Substitutions in a minibinder against a GrpB family protein

The target was a GrpB family protein from Liquorilactobacillus ghanensis.

Target sequence: MMKVNLNFSVIICMSVLFFSEALKKHIFLRNYLSAHEIERREYCKIKSKGAKLYPDNISKYIEYKSGFIDEIYKNM

Starting binder: SKNEEKELISYLIELIEDIHKASRKIKSLQKHAKKNKRLIKLLKKMKKDEATQEDGEEYMKTFSEYKKLVNANPKSKQVLESVQ

Predicted structure:
């Protein structure tokens, strides 16, 4: 049976490709909020309130946050 | 470079941790959350330069299974796209 030697760089590359759009958004948002304290504090409030309003409805929780997040993504 | 790769590993861990937190709250995504947790554990070993060839093989098997789970459940795709 042929033995395949895995390269961890290939493993990481395949993972990055699969997650690519989500990963780009994550990195952008993390860096943006690190540089913009007012927006960071506001997003924390939005997350806390959304979690209280929709503790059992992930779709509504995501929708609740999306208005704020989509405005940030316009800066991409 | 090795520094760039470890930075990518760190970003992957952060993202998959957020996906895990969302997925574990959803009844139909419990298997997904289990795979997320395993991927995170293996990525942390890779970041520390402690992963073996067997760990890499387990990562690829778990990753393949996770991709199938995502393709089979539309709510999983929604979480991936909106978890931030």
């Amino acid at each position: 049976m042929m033995k395949v030697n895995l390269n961890f760089s290939v493993i990481i590359c395949m993972s990055v490709l699969f997650f690519s759009e989500a990963l780009k958004k994550h990195i952008f948002l993390r860096n943006y909020l690190s540089a913009h304290e007012i927006e960071r504090r506001e997003y924390c409030k939005i997350k806390s309130k959304g979690a209280k309003l929709y503790p059992d409805n992930i779709s509504k929780y995501i929708e609740y946050k999306s208005g704020f997040i989509d405005e940030i993504y316009k800066n991409m | 470079s090795k520094n760039e790769e470890k930075e990518l590993i760190s970003y992957l861990i952060e993202l998959i941790e957020d996906i895990h937190k969302a997925s574990r709250k959803i009844k139909s995504l419990q298997k997904h959350a289990k795979k997320n947790k395993r991927l995170i554990k293996l990525l942390k070993k890779m970041k520390k330069d402690e992963a073996t060839q067997e760990d890499g093989e387990e990562y690829m098997k778990t990753f393949s299974e996770y991709k199938k789970l995502v393709n089979a459940n539309p709510k999983s795709k929604q979480v991936l796209e909106s978890v931030q």

All structures and effects described here were predicted, and none was measured.

The first mutant changed binder leucine 8 and tyrosine 66 to tryptophan, and was expected to be a weaker binder than the start. In helix 1, Trp8 reached target Val16, Leu23 and Ile27, while Trp66 kept the tyrosine's partners. Binder Leu12 lost target Leu23 and binder Ile19 lost target Phe19, suggesting that the added bulk displaced existing packing.

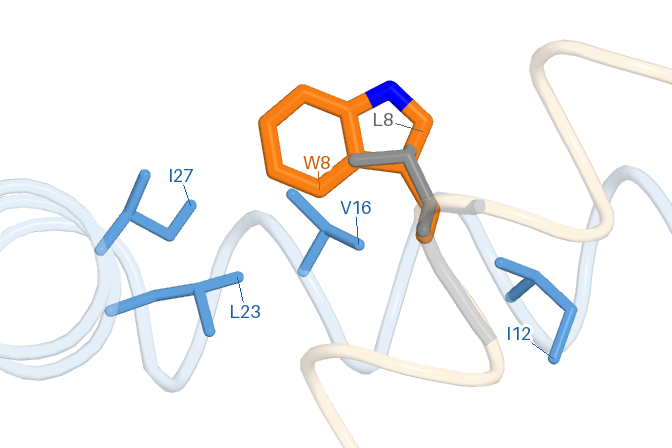
Leucine 8 to tryptophan, with the old side chain gray, the new one orange, and target Ile12, Val16, Leu23 and Ile27 blue. In every panel, a dashed line is a polar contact in that particular model; a bond that most other predictions lack is treated as absent in the text.

Isoleucine 19 to leucine with tyrosine 59 to valine was predicted to bind far more weakly, and could not be placed reliably. Tyr59, in helix 3, had lain against target Ile11 and hydrogen-bonded to target Ser15, a bond that valine's side chain cannot make.

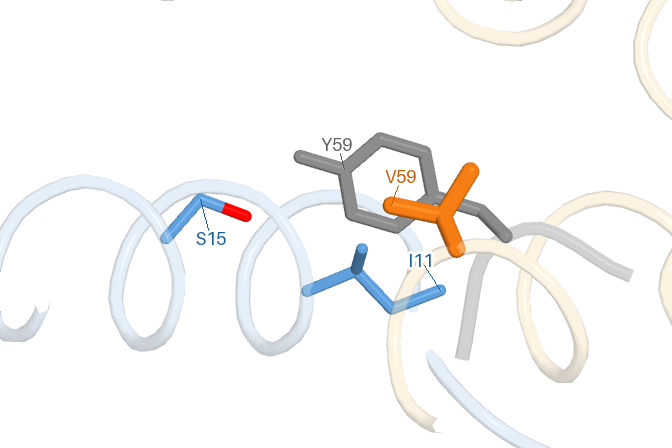
Tyrosine 59 to valine, beside target Ile11 and Ser15.

Leucine 12 to alanine, leucine 15 to asparagine and glutamine 78 to aspartate also gave a far weaker predicted binder, with no dependable structure. The two helix 1 leucines had covered a hydrophobic patch around target Phe19 and Leu23, which small or polar replacements probably covered poorly.

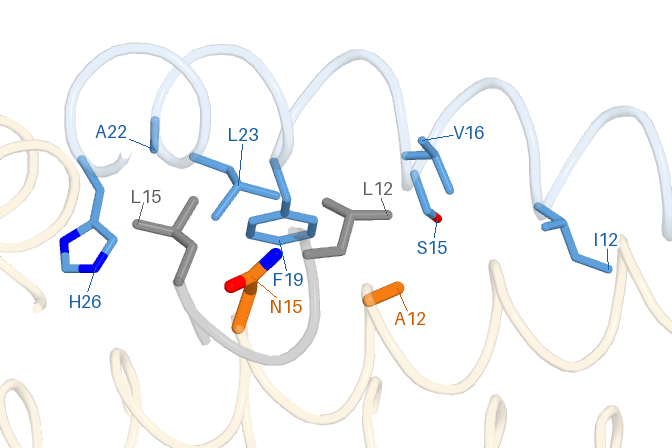
Leucine 15 to asparagine and leucine 12 to alanine, near target Val16, Phe19, Ala22 and Leu23.

With isoleucine 26 to alanine and lysine 75 to glutamate, the design was expected to be a stronger binder and became the current lead. Loop residue Ala26 still touched target Ile58, now joined by Glu75 of helix 4, and binder Gln78 settled against target Ser59 and Ile62. Either substitution may have let helix 4 sit closer.

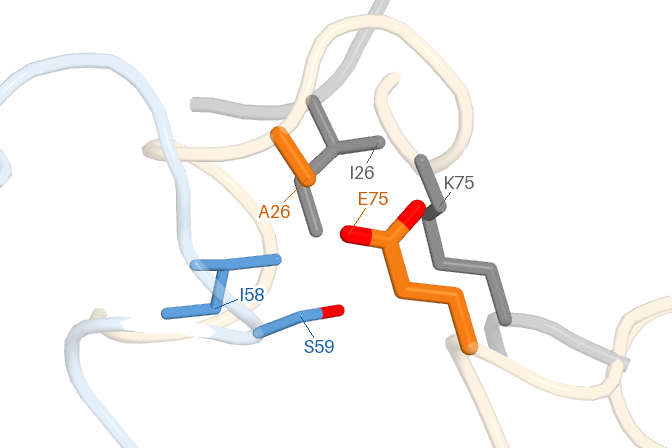
Lysine 75 to glutamate and isoleucine 26 to alanine, beside target Ile58 and Ser59.

Leucine 12 to methionine with phenylalanine 63 to tyrosine left predicted binding about the same, and neither was kept. Met12 retained the leucine's partners, while Tyr63 in helix 3 added a hydrogen bond to the backbone of target Met14 without evident net benefit.

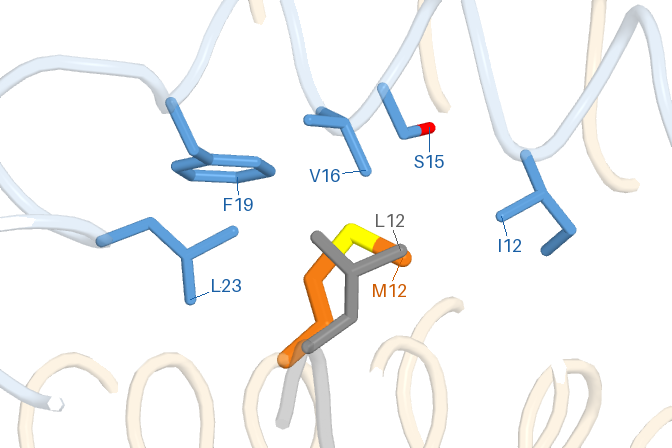
Leucine 12 to methionine, among target Ile12, Ser15, Val16, Phe19 and Leu23.

Far weaker binding was predicted for leucine 15 to asparagine with alanine 22 to tyrosine. No trustworthy complex emerged. An amide may have been costly to bury against target Phe19 and Leu23, or the tyrosine may have crowded target Ile58.

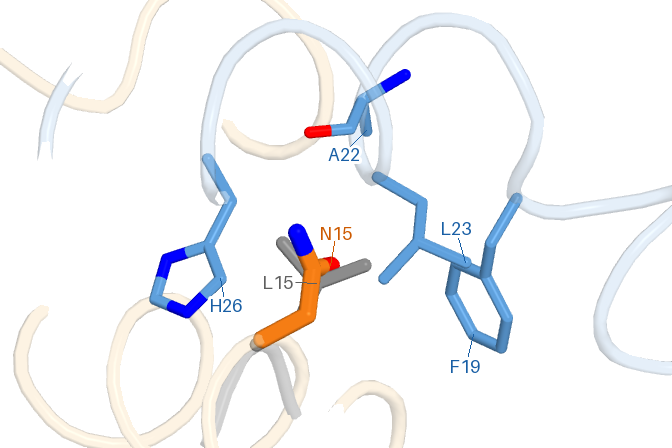
Leucine 15 to asparagine, overlaid on the earlier design's pose, with target Phe19, Ala22, Leu23 and His26.

A mutant combining leucine 15 to tyrosine, leucine 43 to methionine, valine 70 to methionine and glutamine 84 to tryptophan was expected to be a weaker binder. Tyr15 kept the leucine's partners, but binder Glu14 lost its hydrogen bond to target His26. Neither methionine made much contact, and the terminal Trp84 gave up target Leu29 and a hydrogen bond to target Tyr73.

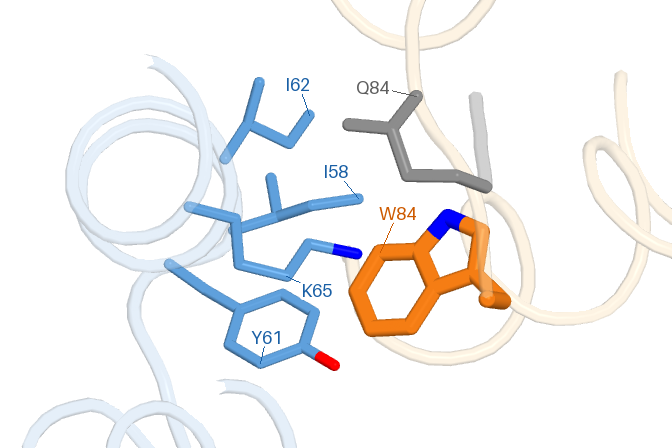
Glutamine 84 to tryptophan, with the old binder overlaid on the new pose, near target Ile58, Tyr61, Ile62 and Lys65.

Leucine 15 to valine, glycine 56 to isoleucine and glutamine 78 to glutamate together weakened predicted binding. The shorter Val15 no longer reached target Phe19, a plausible cause. Ile56 in helix 3 met target Asn7 and Ile11, but binder Ala51 lost target Phe8. Glu78 preserved the glutamine's contacts.

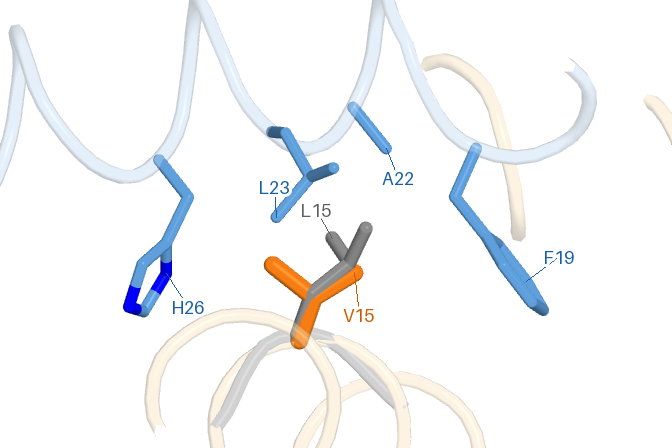
Leucine 15 to valine, beside target Phe19, Ala22, Leu23 and His26.

Glutamate 5 to aspartate with valine 79 to alanine was likewise expected to bind more weakly. Asp5 held the hydrogen bond to target Ser9. Around Ala79, however, binder Gln78 lost target Ile62 and binder Leu80 lost target Phe18, so helix 4 may have loosened.

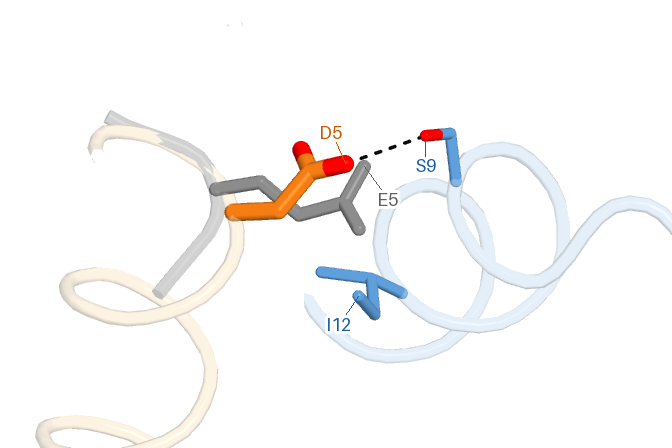
Glutamate 5 to aspartate, beside target Ser9 and Ile12.

Changing glutamate 14 to phenylalanine, valine 70 to isoleucine and valine 79 to glutamine gave a far weaker predicted binder, whose placement was uncertain. Glu14, in helix 1, had formed a hydrogen bond with target His26 and a salt bridge with target Arg30. Phenylalanine could supply neither.

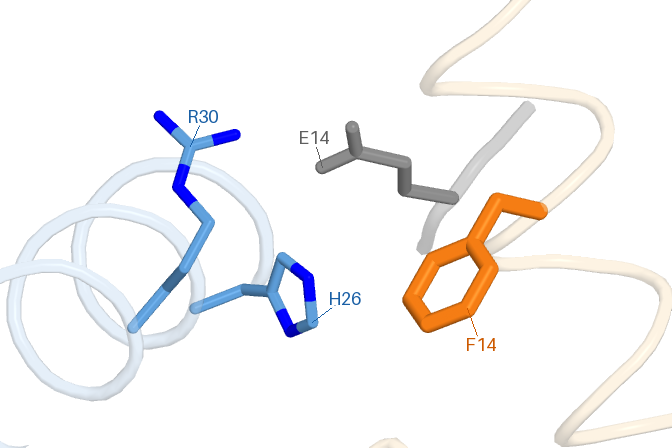
Glutamate 14 to phenylalanine, beside target His26 and Arg30.

Alanine 51 to methionine with valine 79 to phenylalanine was expected to be a weaker binder. Loop residue Met51 stayed on target Phe8, and Phe79 gained packing against target Ile58 and Ile62. Its neighbour Gln78 lost the hydrogen bond to target Ser59, perhaps displaced by the ring.

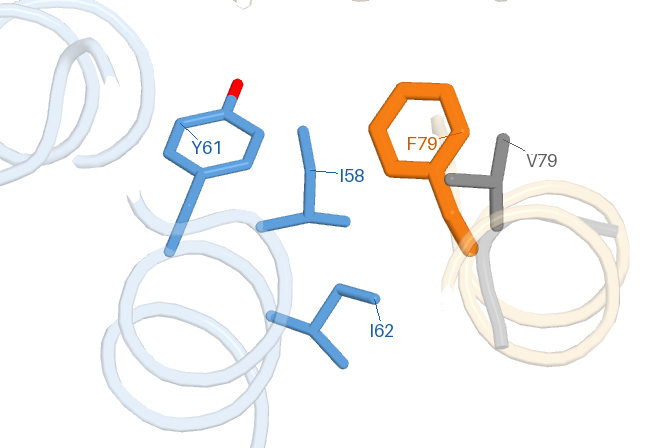
Valine 79 to phenylalanine, near target Ile58, Tyr61 and Ile62.

Predicted binding also fell with lysine 67 to phenylalanine, leucine 80 to glutamate and glutamine 84 to leucine. Phe67 stayed on target Phe18, and Leu84 lay against target His26 and Leu29. Binder position 80 traded hydrophobic contact with target Phe18 for a carboxylate beside target Phe19, probably an unfavorable place for a charge.

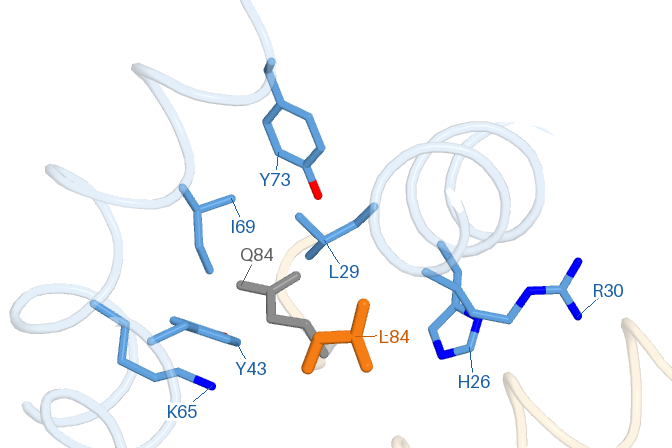
Glutamine 84 to leucine, near target His26, Leu29, Tyr43, Lys65 and Tyr73.

Leucine 12 to arginine, glutamate 14 to isoleucine, glutamate 75 to aspartate and leucine 80 to isoleucine were expected to make a far weaker binder. No reliable arrangement was found. Likely liabilities were a charge facing target Val16 and Phe19 and the removal of the salt bridge to target Arg30.

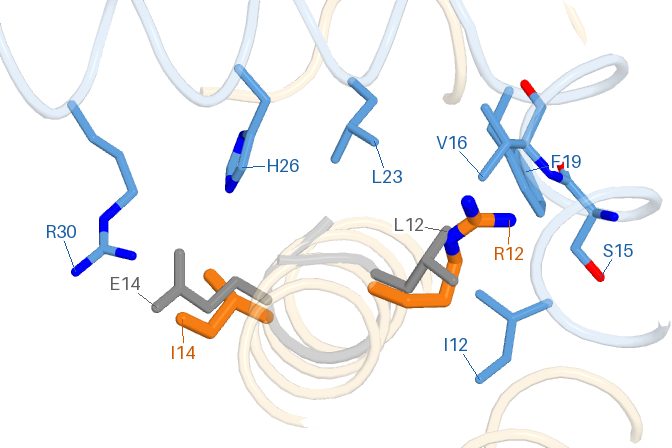
Leucine 12 to arginine and glutamate 14 to isoleucine, near target Val16, Phe19, His26 and Arg30.

Tyrosine 11 to leucine with alanine 22 to leucine, both in helix 1, gave a stronger predicted binder and became the current lead. Leu11 kept target Ile27 but let go of target Arg30. Where Ala22 had only grazed target Ile58, Leu22 rested on both it and target Tyr61, plausibly filling spare hydrophobic space.

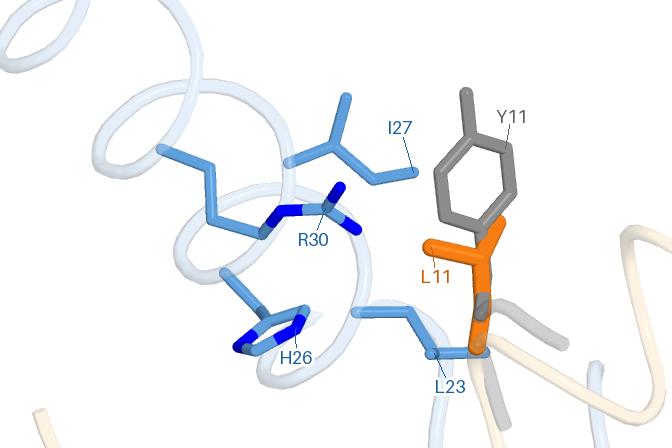
Tyrosine 11 to leucine, near target Leu23, His26, Ile27 and Arg30.

Glutamate 5 to glutamine with tyrosine 59 to aspartate was expected to bind far more weakly, and yielded no credible complex. Glutamine could in principle still bond to target Ser9, so suspicion fell on replacing the ring against target Ile11 with a short, charged side chain.

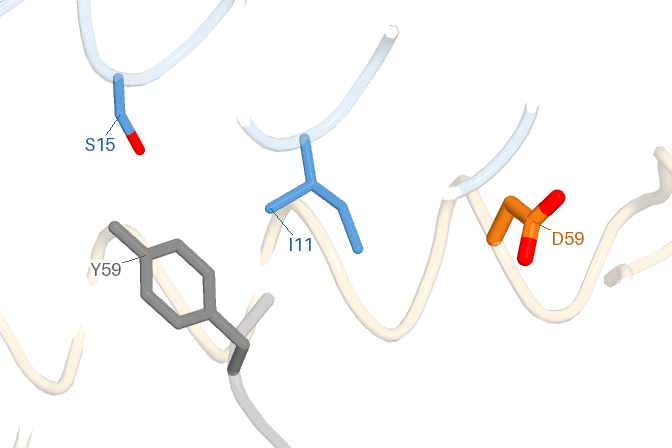
Tyrosine 59 to aspartate, overlaid on the earlier design's pose, with target Ile11 and Ser15.

Aspartate 18 to serine with lysine 27 to proline made essentially no difference to predicted binding, and the current lead stood. Before and after, binder position 18 only brushed target His26, and loop position 27 had no lasting contact.

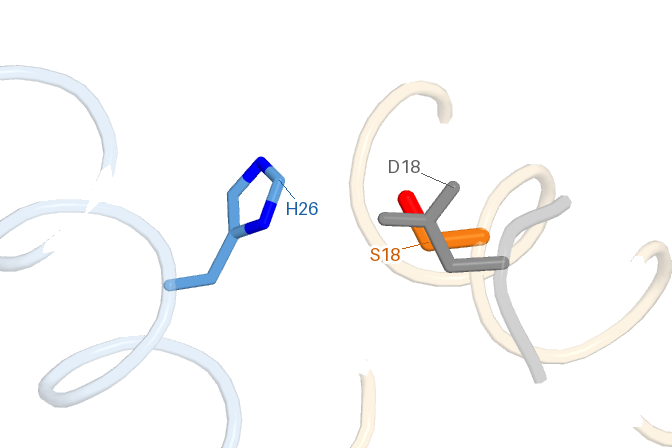
Aspartate 18 to serine, beside target His26.

Leucine 8 to alanine, serine 82 to asparagine and valine 83 to proline were expected to make a stronger binder, and all were carried forward. Ala8 largely withdrew from target Ile12 and Val16. In the binder's tail, position 82 moved from target Ile62 to Ile69, while nearby Val79 and Leu80 gained target Ile62 and Phe19, respectively. Proline may have stiffened the tail, but the contacts did not settle the cause.

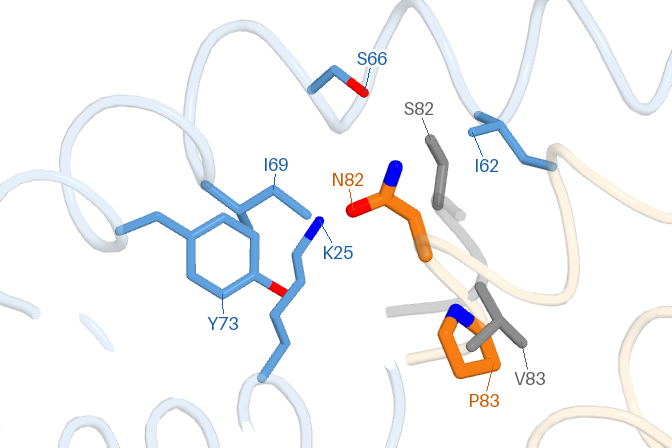
Serine 82 to asparagine and valine 83 to proline, near target Lys25, Ile62, Ser66, Ile69 and Tyr73.

Aspartate 18 to serine and lysine 27 to proline returned alongside histidine 32 to phenylalanine and glutamate 81 to methionine. This mutant was predicted to bind more strongly and became the current lead. Met81, in helix 4, added packing against target Glu21 and Ala22, and binder Asn82 gained a hydrogen bond to target Lys25. Because the first pair had been neutral earlier and Phe32 had no steady target contact, Met81 was the likeliest contributor, though it was never tested alone.

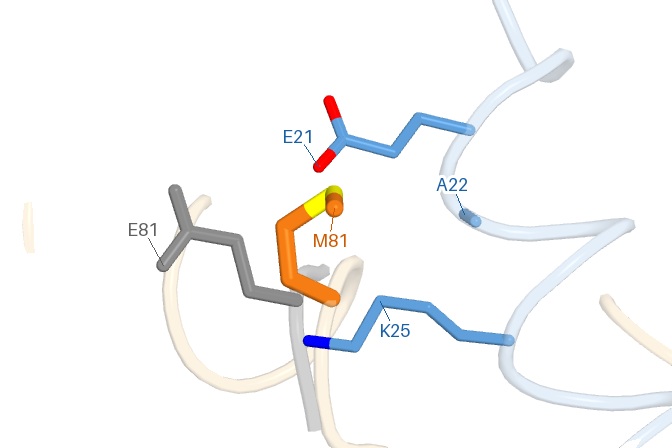
Glutamate 81 to methionine, beside target Glu21, Ala22 and Lys25.

Glutamate 14 to leucine with asparagine 82 to methionine was expected to be a far weaker binder. Leu14 lost the bonds to target His26 and Arg30. Met82 spread across target Ile62, Lys65, Ser66 and Ile69, but the binder's C-terminal end lost hydrogen bonds to target Lys25 and His26. The extra packing apparently could not replace these polar links.

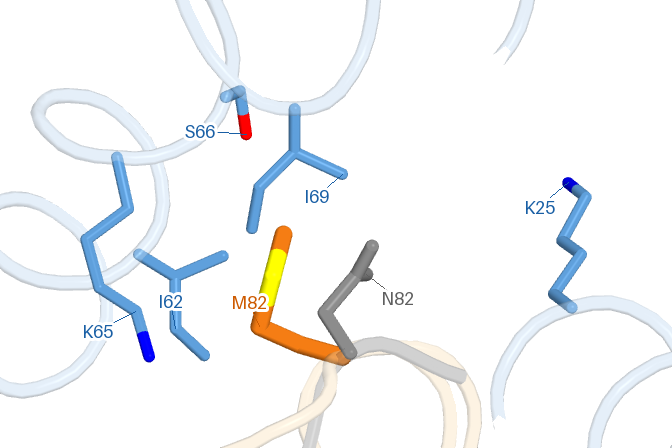
Asparagine 82 to methionine, near target Lys25, Ile62, Lys65, Ser66 and Ile69.

The best design was the mutant that introduced Met81, and it was expected to be a far stronger binder than the start. It carried Ala8, Leu11, Ser18, Leu22, Ala26, Pro27, Phe32, Glu75, Met81, Asn82 and Pro83.

Final binder: SKNEEKEAISLLIELIESIHKLSRKAPSLQKFAKKNKRLIKLLKKMKKDEATQEDGEEYMKTFSEYKKLVNANPESKQVLMNPQ

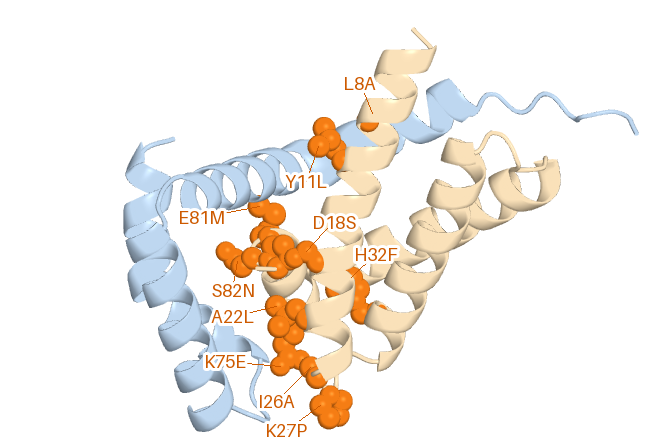
The whole final complex, with the target pale blue, the binder pale orange and side chains that differ from the start as orange spheres.

The predictions favored a hydrophobic grip on the target helix from Phe8 to Leu23. On one side it came from binder Leu12 (methionine was tolerated), Leu15 and Ile16, and on the other from the rings of Tyr59, Phe63 and Tyr66, together with Leu80. They also favored polar anchors: binder Glu14 against target His26 and Arg30, and hydrogen bonds from binder Tyr59, Gln78 and Asn82 to target Ser15, Ser59 and Lys25, respectively. Gains accompanied modest additions at the edges, with binder Leu22 and Glu75 on target Ile58 and binder Met81 on target Glu21 and Ala22.

The predictions went against every mutant that replaced binder Glu14, Leu15, Tyr59 or Val79, put a charge at binder position 12 or 80, or introduced tryptophan. Since substitutions always came in groups, each of these preferences remained an inference, but extra packing was repeatedly disfavored when established hydrogen bonds were lost with it.